Designing a minibinder against a ricin B lectin domain

The starting design is a 92-residue minibinder that rests an N-terminal loop and its third helix against a ricin B lectin domain-containing protein from Nocardioidaceae.

Target: MVTTIVTAAGLIAGFATPASAATQTYKNQATGLCLEDTTTEPRTAACAGVSTQQWIVTAWNDGTRRFQNGKTGECLHAQLGTGTGVIFLRSLPCNDSEEQSWWIKRWADGTIRFQNEAYGWCIQDPYVGGLAECDSSTNQSWY

Starting design: QGRRKQPITATELLEPIEQAARRVRRRLRRRRRAQRRSRQVVQLFRRYIERHGDPVNQALAVQIFDLIDIIRQVPELSEQAVEALYELVAAQ

This is the structural model for those sequences.
């Protein structure tokens, strides 16, 4: 067991952000790439400090969160693929659905995992559809 | 009964803060600063509600929830997390 010293900044991702303009970024632990939305679909990309990689977070009263992209204005959405059972990560107009609601699992090293409320799959990189069945791998852990 | 999703309000945050404070007090019985901070943060947040009512900035709400989740899910960080929670609320 390696004891990691965690600073106050490491306890709260994006803690220094002003409350009225707070956005957060999410960097994958395994790949080092940042979660990003584009005009066509979400992806991961090199972290660049750009608004497409900044997320406005809403806390729902049931403890789940919604993630709205700072540039596109769309929200992360889990969509069930027709006839396949595969769940894809999409960006769609923001709503209050379970498909746009995410549970946050926190690990002792300060990373988090995003689990979709509707389908129970987790956001993952390397990016192949964006979602996979949840596990404890660094592929599903984000700073 | 299906529950409609609504952004969390300040009043709704009070019970999670109280539960987190109780967890800290149980876990850290011999840590005087943590005991004091856990009681102080509840008192400060009640005063926040008295002054501002139900609205809460969502960035603040998310930060509070993040620290509460750390207290709940990562017990070994309870002392650091309650200190951060106290500082966050006291700055309001």
């Amino acid at each position: 067991m390696v004891t990691t010293i965690v600073t106050a900044a490491g306890l709260i991702a994006g803690f220094a952000t002003p409350a009225s303009a707070a956005t957060q970024t999410y960097k994958n632990q395994a790949t080092g790439l940042c979660l990003e939305d584009t005009t066509t679909e979400p992806r991961t990309a090199a972290c660049a400090g750009v608004s497409t990689q900044q997320w406005i977070v809403t806390a729902w009263n049931d403890g789940t969160r919604r993630f709205q992209n700072g540039k596109t204005g769309e929200c992360l959405h889990a969509q069930l693929g027709t006839g396949t059972g595969v769940i894809f990560l999409r960006s769609l107009p923001c709503n209050d659905s379970e498909e746009q609601s995410w549970w946050i699992k926190r690990w002792a090293d300060g990373t988090i995992r995003f689990q979709n409320e509707a389908y129970g799959w987790c956001i993952q990189d390397p990016y192949v559809g964006g979602l996979a069945e949840c596990d404890s791998s660094t592929n599903q852990s984000w700073y | 009964q299906g529950r409609r999703k609504q952004p969390i309000t300040a009043t709704e945050l009070l019970e999670p803060i109280e539960q987190a404070a109780r967890r800290v007090r149980r876990r850290l019985r011999r840590r005087r600063r943590a005991q004091r901070r856990s009681r102080q943060v509840v008192q400060l947040f009640r005063r926040y509600i008295e002054r501002h009512g139900d609205p809460v900035n969502q960035a603040l709400a998310v930060q509070i929830f993040d620290l509460i989740d750390i207290i709940r899910q990562v017990p070994e960080l309870s002392e650091q997390a309650v200190e951060a929670l106290y500082e966050l609320v006291a700055a309001q």

The binder's loop pairs with the backbone of target Ala59 and Asn61, while helix 3 crosses the strands bearing target Arg65 and Arg106. All structures here, like all gains, losses and ties, are computed rather than measured. Each variant is compared with the template, the best design so far, and residues belong to the binder unless marked as the target's.

1. What does K5Y+N57D do? The modelled interface deteriorates sharply. Lys5 forms salt bridges with target Asp62 and Glu117 and a hydrogen bond to target Thr64, whereas tyrosine merely leans on that aspartate. Position 57 hardly meets the target, so the lost positive charge is the likelier cause.

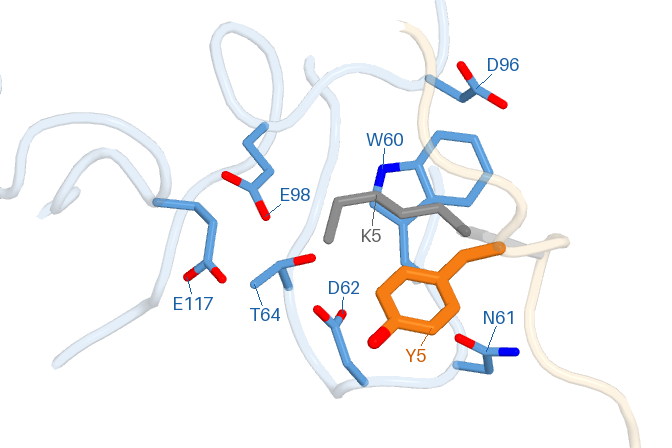
K5Y, with the old side chain gray, the new one orange, and target residues including Trp60, Asp62 and Glu117 blue. In every panel, a dashed line is a polar contact in that particular model; the description keeps to bonds found in a majority of the models.

2. How does Q58Y+A59H fare? It comes out behind in the prediction. Tyr58 trades glutamine's hydrogen bond to the backbone of target Ala59 for packing against target Ala22 and Ile56. His59 touches target Ala22, as alanine does. Either the missing bond or the added bulk could be responsible.

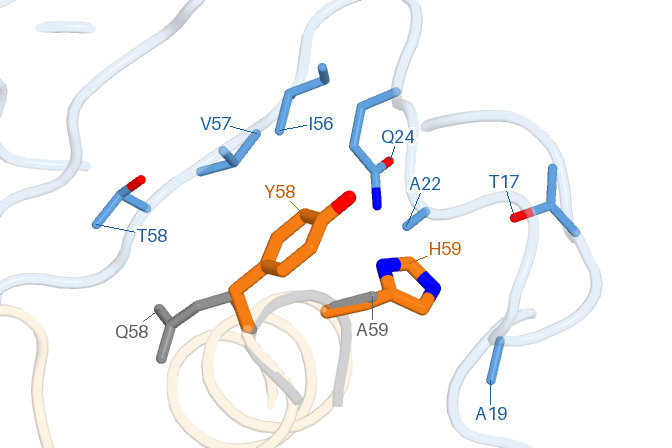
Q58Y+A59H near target Ala22, Ile56 and Val57.

3. What follows from L67Q+V74N? The variant is expected to be a weaker binder. Gln67 loses leucine's contact with target Ile12, while Asn74 adds hydrogen bonds to the backbone of target Arg106 and Ala108. These bonds may not repay the loss of two hydrophobic side chains.

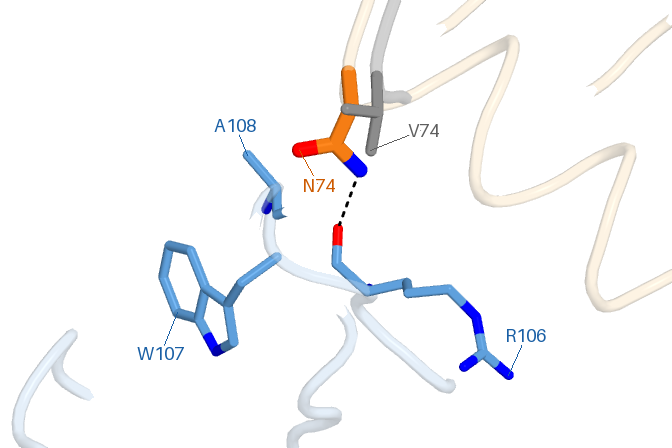
V74N beside target Arg106, Trp107 and Ala108.

4. How does the interface respond to Q6N+F65Y? It improves in the model, and this variant becomes the template. Asn6 keeps the backbone pairing with target Asn61 and adds hydrogen bonds to that residue. Tyr65 retains phenylalanine's packing, and its hydroxyl reaches the backbone of target Trp60 and Gly63. Either mutation could supply the gain.

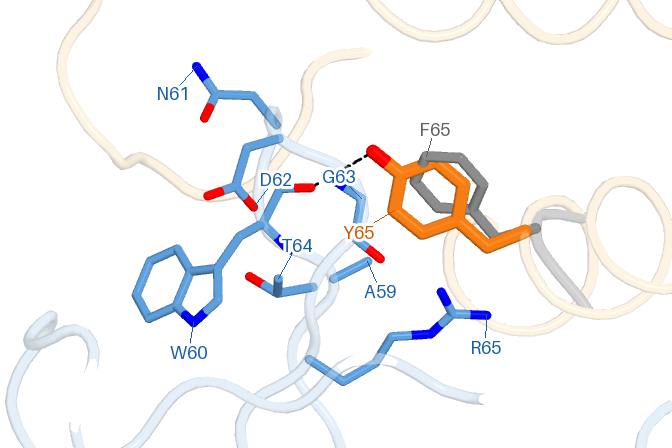
F65Y among target Ala59, Trp60, Gly63 and Arg65.

5. Where does Y65F+L67V land? It falls behind in the prediction, and the pose shifts. Phe65 lacks the hydroxyl that bonds to the target backbone, and the shorter Val67 loses leucine's contact with target Phe15. The two losses cannot be weighed separately.

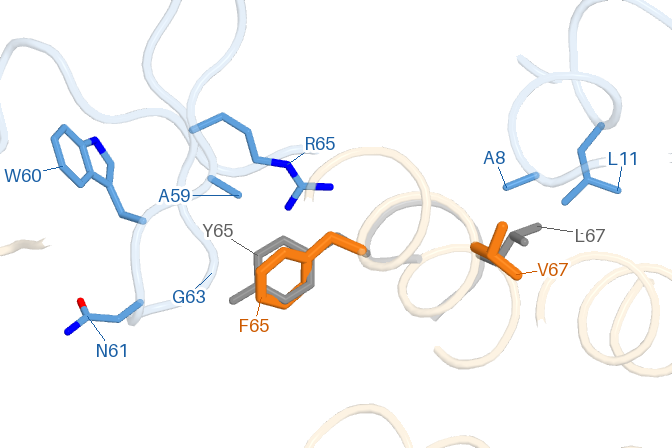
Y65F+L67V with target Leu11, Trp60, Gly63 and Arg65.

6. What is the effect of V56I+Q58R? A stronger binder is expected, and both mutations are carried forward. Position 56 has no lasting contact, which points to Arg58. In place of glutamine's bond to target Ala59, the longer side chain hydrogen-bonds to the backbone of target Ala22 and Val57 and lies along target Ile56 to Thr58. The binder also shifts, costing Tyr65 its bond to target Trp60.

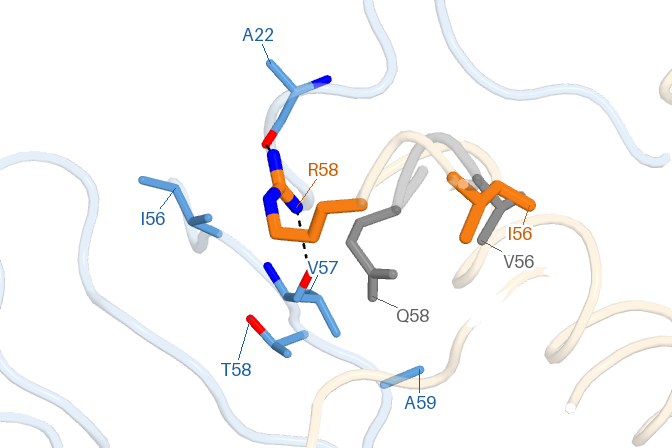
V56I+Q58R near target Ala22, Ile56, Val57 and Thr58.

7. How does E12D+V62I compare? It comes out far behind in the prediction. Ile62 covers target Val57, Thr58 and Ala59 just as valine does, and position 12 still only grazes target Asn61. Pro7 loses touch with target Thr58, but the contacts do not explain so large a drop.

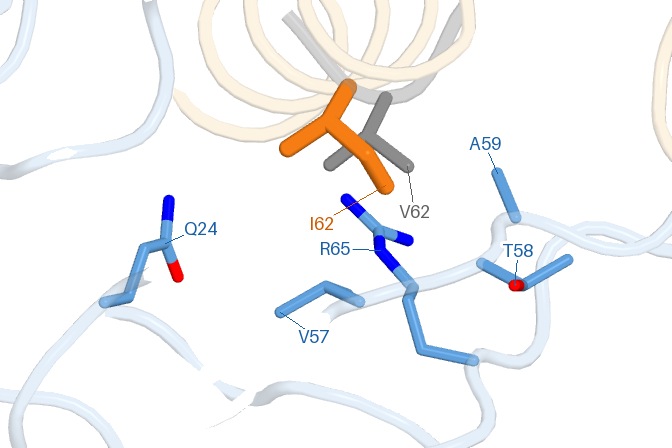
V62I against target Val57, Thr58 and Ala59.

8. What happens with D69E? The prediction is about level, and the template stays. Glutamate preserves the salt bridge to target Arg65 and also reaches target Arg106. That arginine already pairs with Asp66, so another acidic partner may add little.

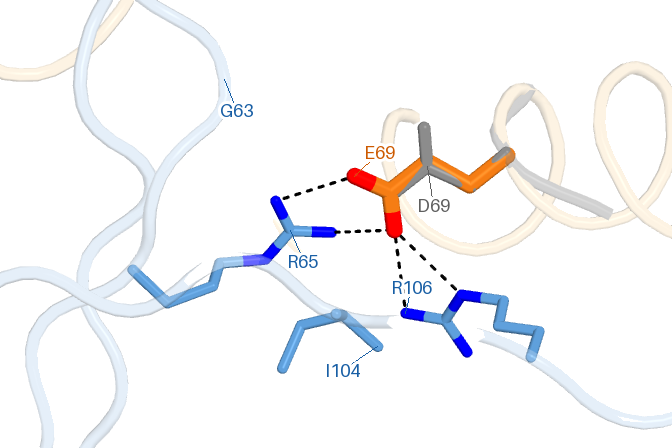
D69E with target Arg65 and Arg106.

9. What does I8L+E12Q bring? The modelled interface deteriorates. Leu8 keeps the backbone bond to target Ala59 and adds packing on target Trp60, while position 12 remains marginal. The contacts offer no clear cause, though β-branched isoleucine may better support an extended backbone.

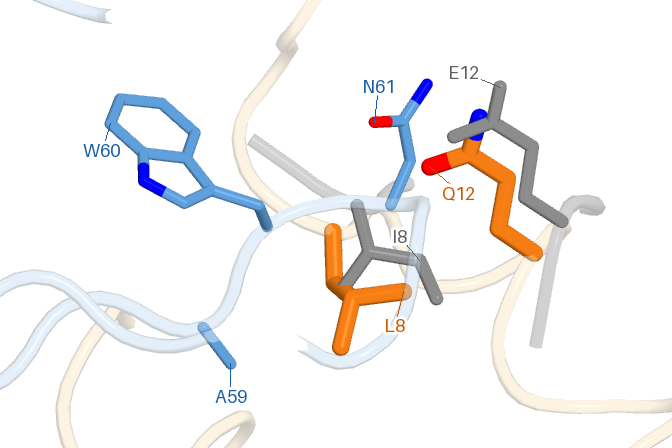
I8L+E12Q alongside target Ala59, Trp60 and Asn61.

10. How does K5R perform? Binding is expected to be weaker. Arginine keeps the salt bridge to target Asp62 and gains hydrogen bonds to target Asp96, Ser97 and Ser101, but gives up the bridge to target Glu117. Engaging both acids appears to matter more than adding hydrogen bonds.

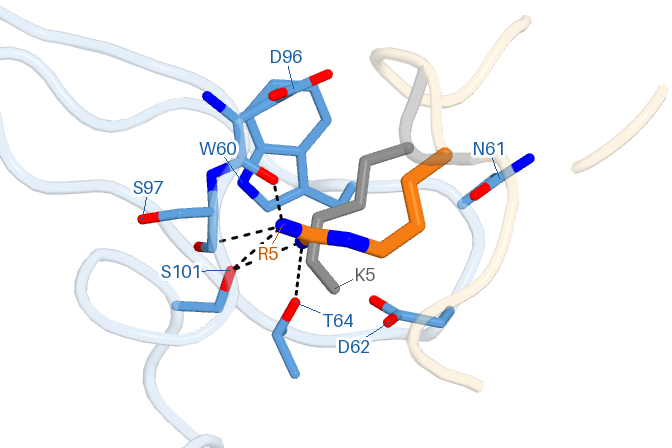
K5R among target Trp60, Asp62, Asp96 and Ser101.

11. And K5A? It finishes far behind in the prediction and cannot be placed reliably on the target. A methyl group can replace neither lysine's salt bridges nor its packing along target Trp60, which suggests that Lys5 anchors the loop.

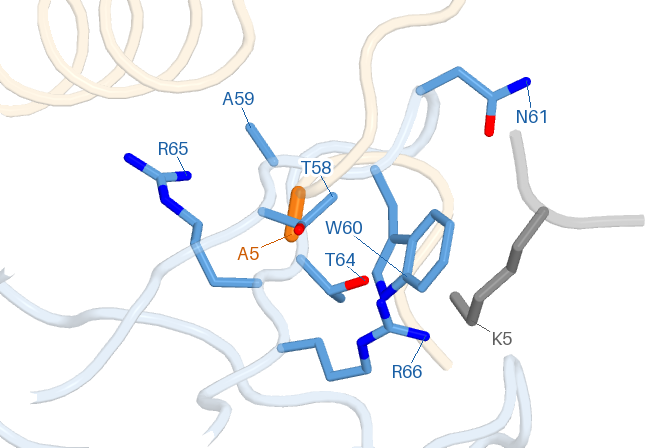
K5A laid onto the template's pose, near target Trp60, Asn61 and Thr64.

12. What comes of N6Q+E87Q? The modelled interface is essentially unchanged, and neither mutation is kept. Gln6 maintains the backbone pairing with target Asn61, and position 87 has no regular partner either way. Since that pairing uses main-chain atoms, either amide side chain seems acceptable.

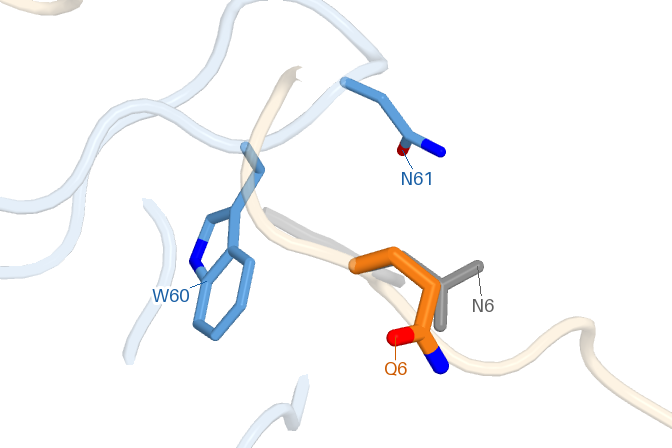
N6Q beside target Trp60 and Asn61.

13. How does D66Q+I70W turn out? The modelled interface deteriorates greatly, leaving no dependable pose. In the template, Asp66 pairs with target Arg65 and Arg106, and Ile70 sits against target Phe15 and Arg106. Removing the charge, inserting a bulky indole, or both could disrupt this patch.

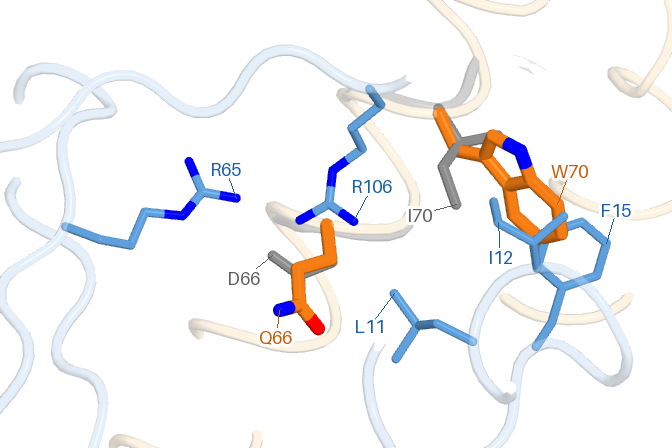
D66Q+I70W overlaid on the template's pose, with target Phe15, Arg65 and Arg106.

14. What about L77F? The prediction is roughly a tie, so leucine stays. Phenylalanine contacts target Ala108 instead of target Ile12, and Ile70 parts from target Phe15. This looks like an exchange of hydrophobic contacts without net benefit.

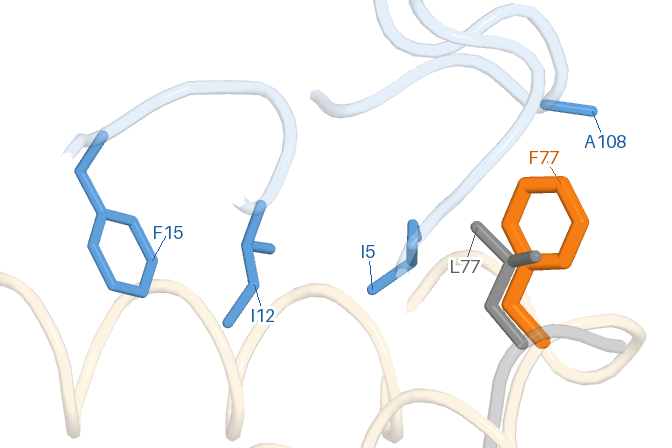
L77F near target Ile12, Phe15 and Ala108.

15. What does Y65A do? It comes out ahead in the prediction and becomes the template. Tyrosine rests against target Gly63 and Arg65, whereas alanine only brushes target Ala59 and Arg65. The contacts do not account for the gain; perhaps the ring fits poorly in the pose adopted after V56I+Q58R.

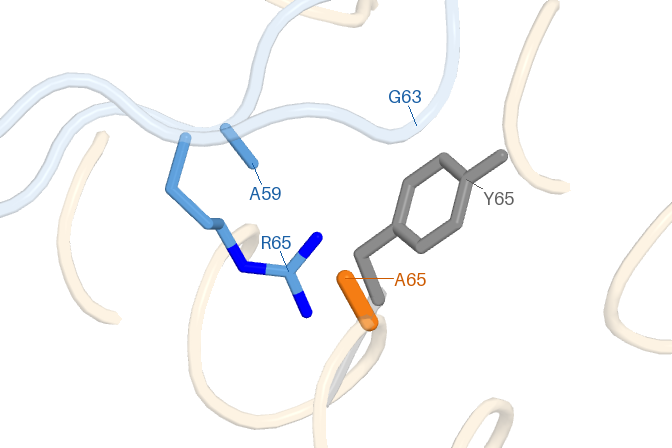
Y65A beside target Ala59, Gly63 and Arg65.

16. How does E83K+A84G fare? A much weaker binder is expected, and its placement is uncertain. Neither original residue holds a stable target contact, so the effect is probably indirect. Glycine may destabilize helix 4, or the charge reversal may be unfavorable near the target's basic residues.

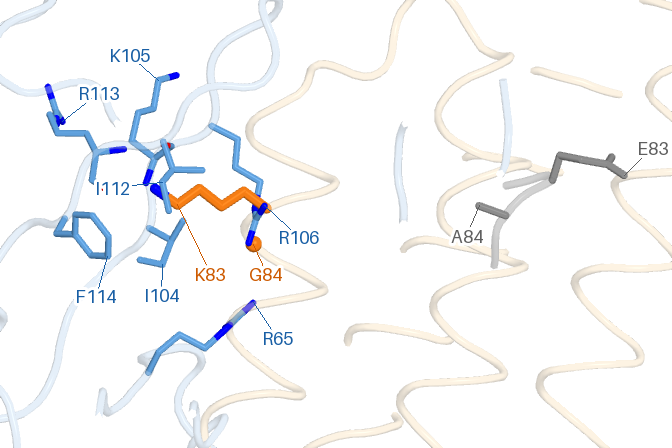
E83K+A84G laid onto the template's pose, with target Arg65, Lys105, Arg106 and Arg113.

17. What results from L77F+E83D? It comes out about even in the prediction and is not adopted. Phe77 meets target Ile12, whereas leucine only skims target Ala108, but Glu76 loses its own contact with that alanine. Asp83 keeps the negative charge and still has no steady partner. The small packing changes may cancel.

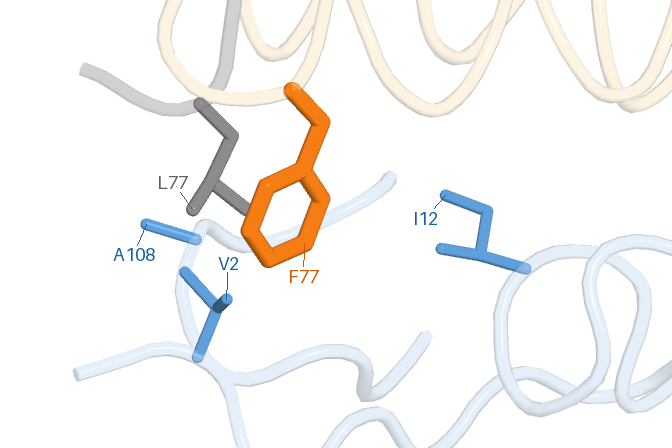
L77F with target Val2, Ile12 and Ala108.

The best design overall is variant 15, which carries Q6N+V56I+Q58R+F65A and comes out far ahead of the start in the prediction, with a confidently modelled interface.

Final design: QGRRKNPITATELLEPIEQAARRVRRRLRRRRRAQRRSRQVVQLFRRYIERHGDPINRALAVQIADLIDIIRQVPELSEQAVEALYELVAAQ

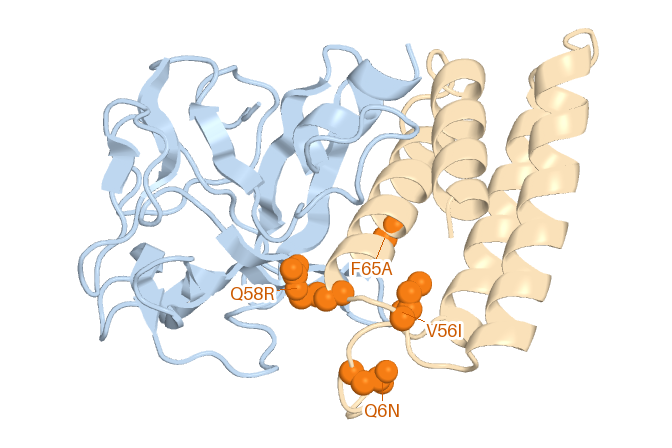
The whole final complex, with the target pale blue, the binder pale orange and the side chains that differ from the start as orange spheres.

In the binder's loop, the predictions favor lysine at position 5, where it reaches both target Asp62 and Glu117; tyrosine, alanine and even arginine fall short. Positions 6 and 8 pair with the target backbone, with asparagine or glutamine acceptable at 6 and isoleucine the safer choice at 8.

Along helix 3, they favor arginine at 58 to bond with the target backbone, valine at 62 and, in the final pose, alanine over tyrosine at 65. Asp66 and either acid at 69 complement target Arg65 and Arg106, while Gln73 bonds to the nearby target backbone. Aliphatic residues are best retained at 67, 70 and 74, and lysine at 83 with glycine at 84 is best avoided. Apart from positions 5, 65 and 69, these preferences rest on paired mutations, so each residue's share remains an inference.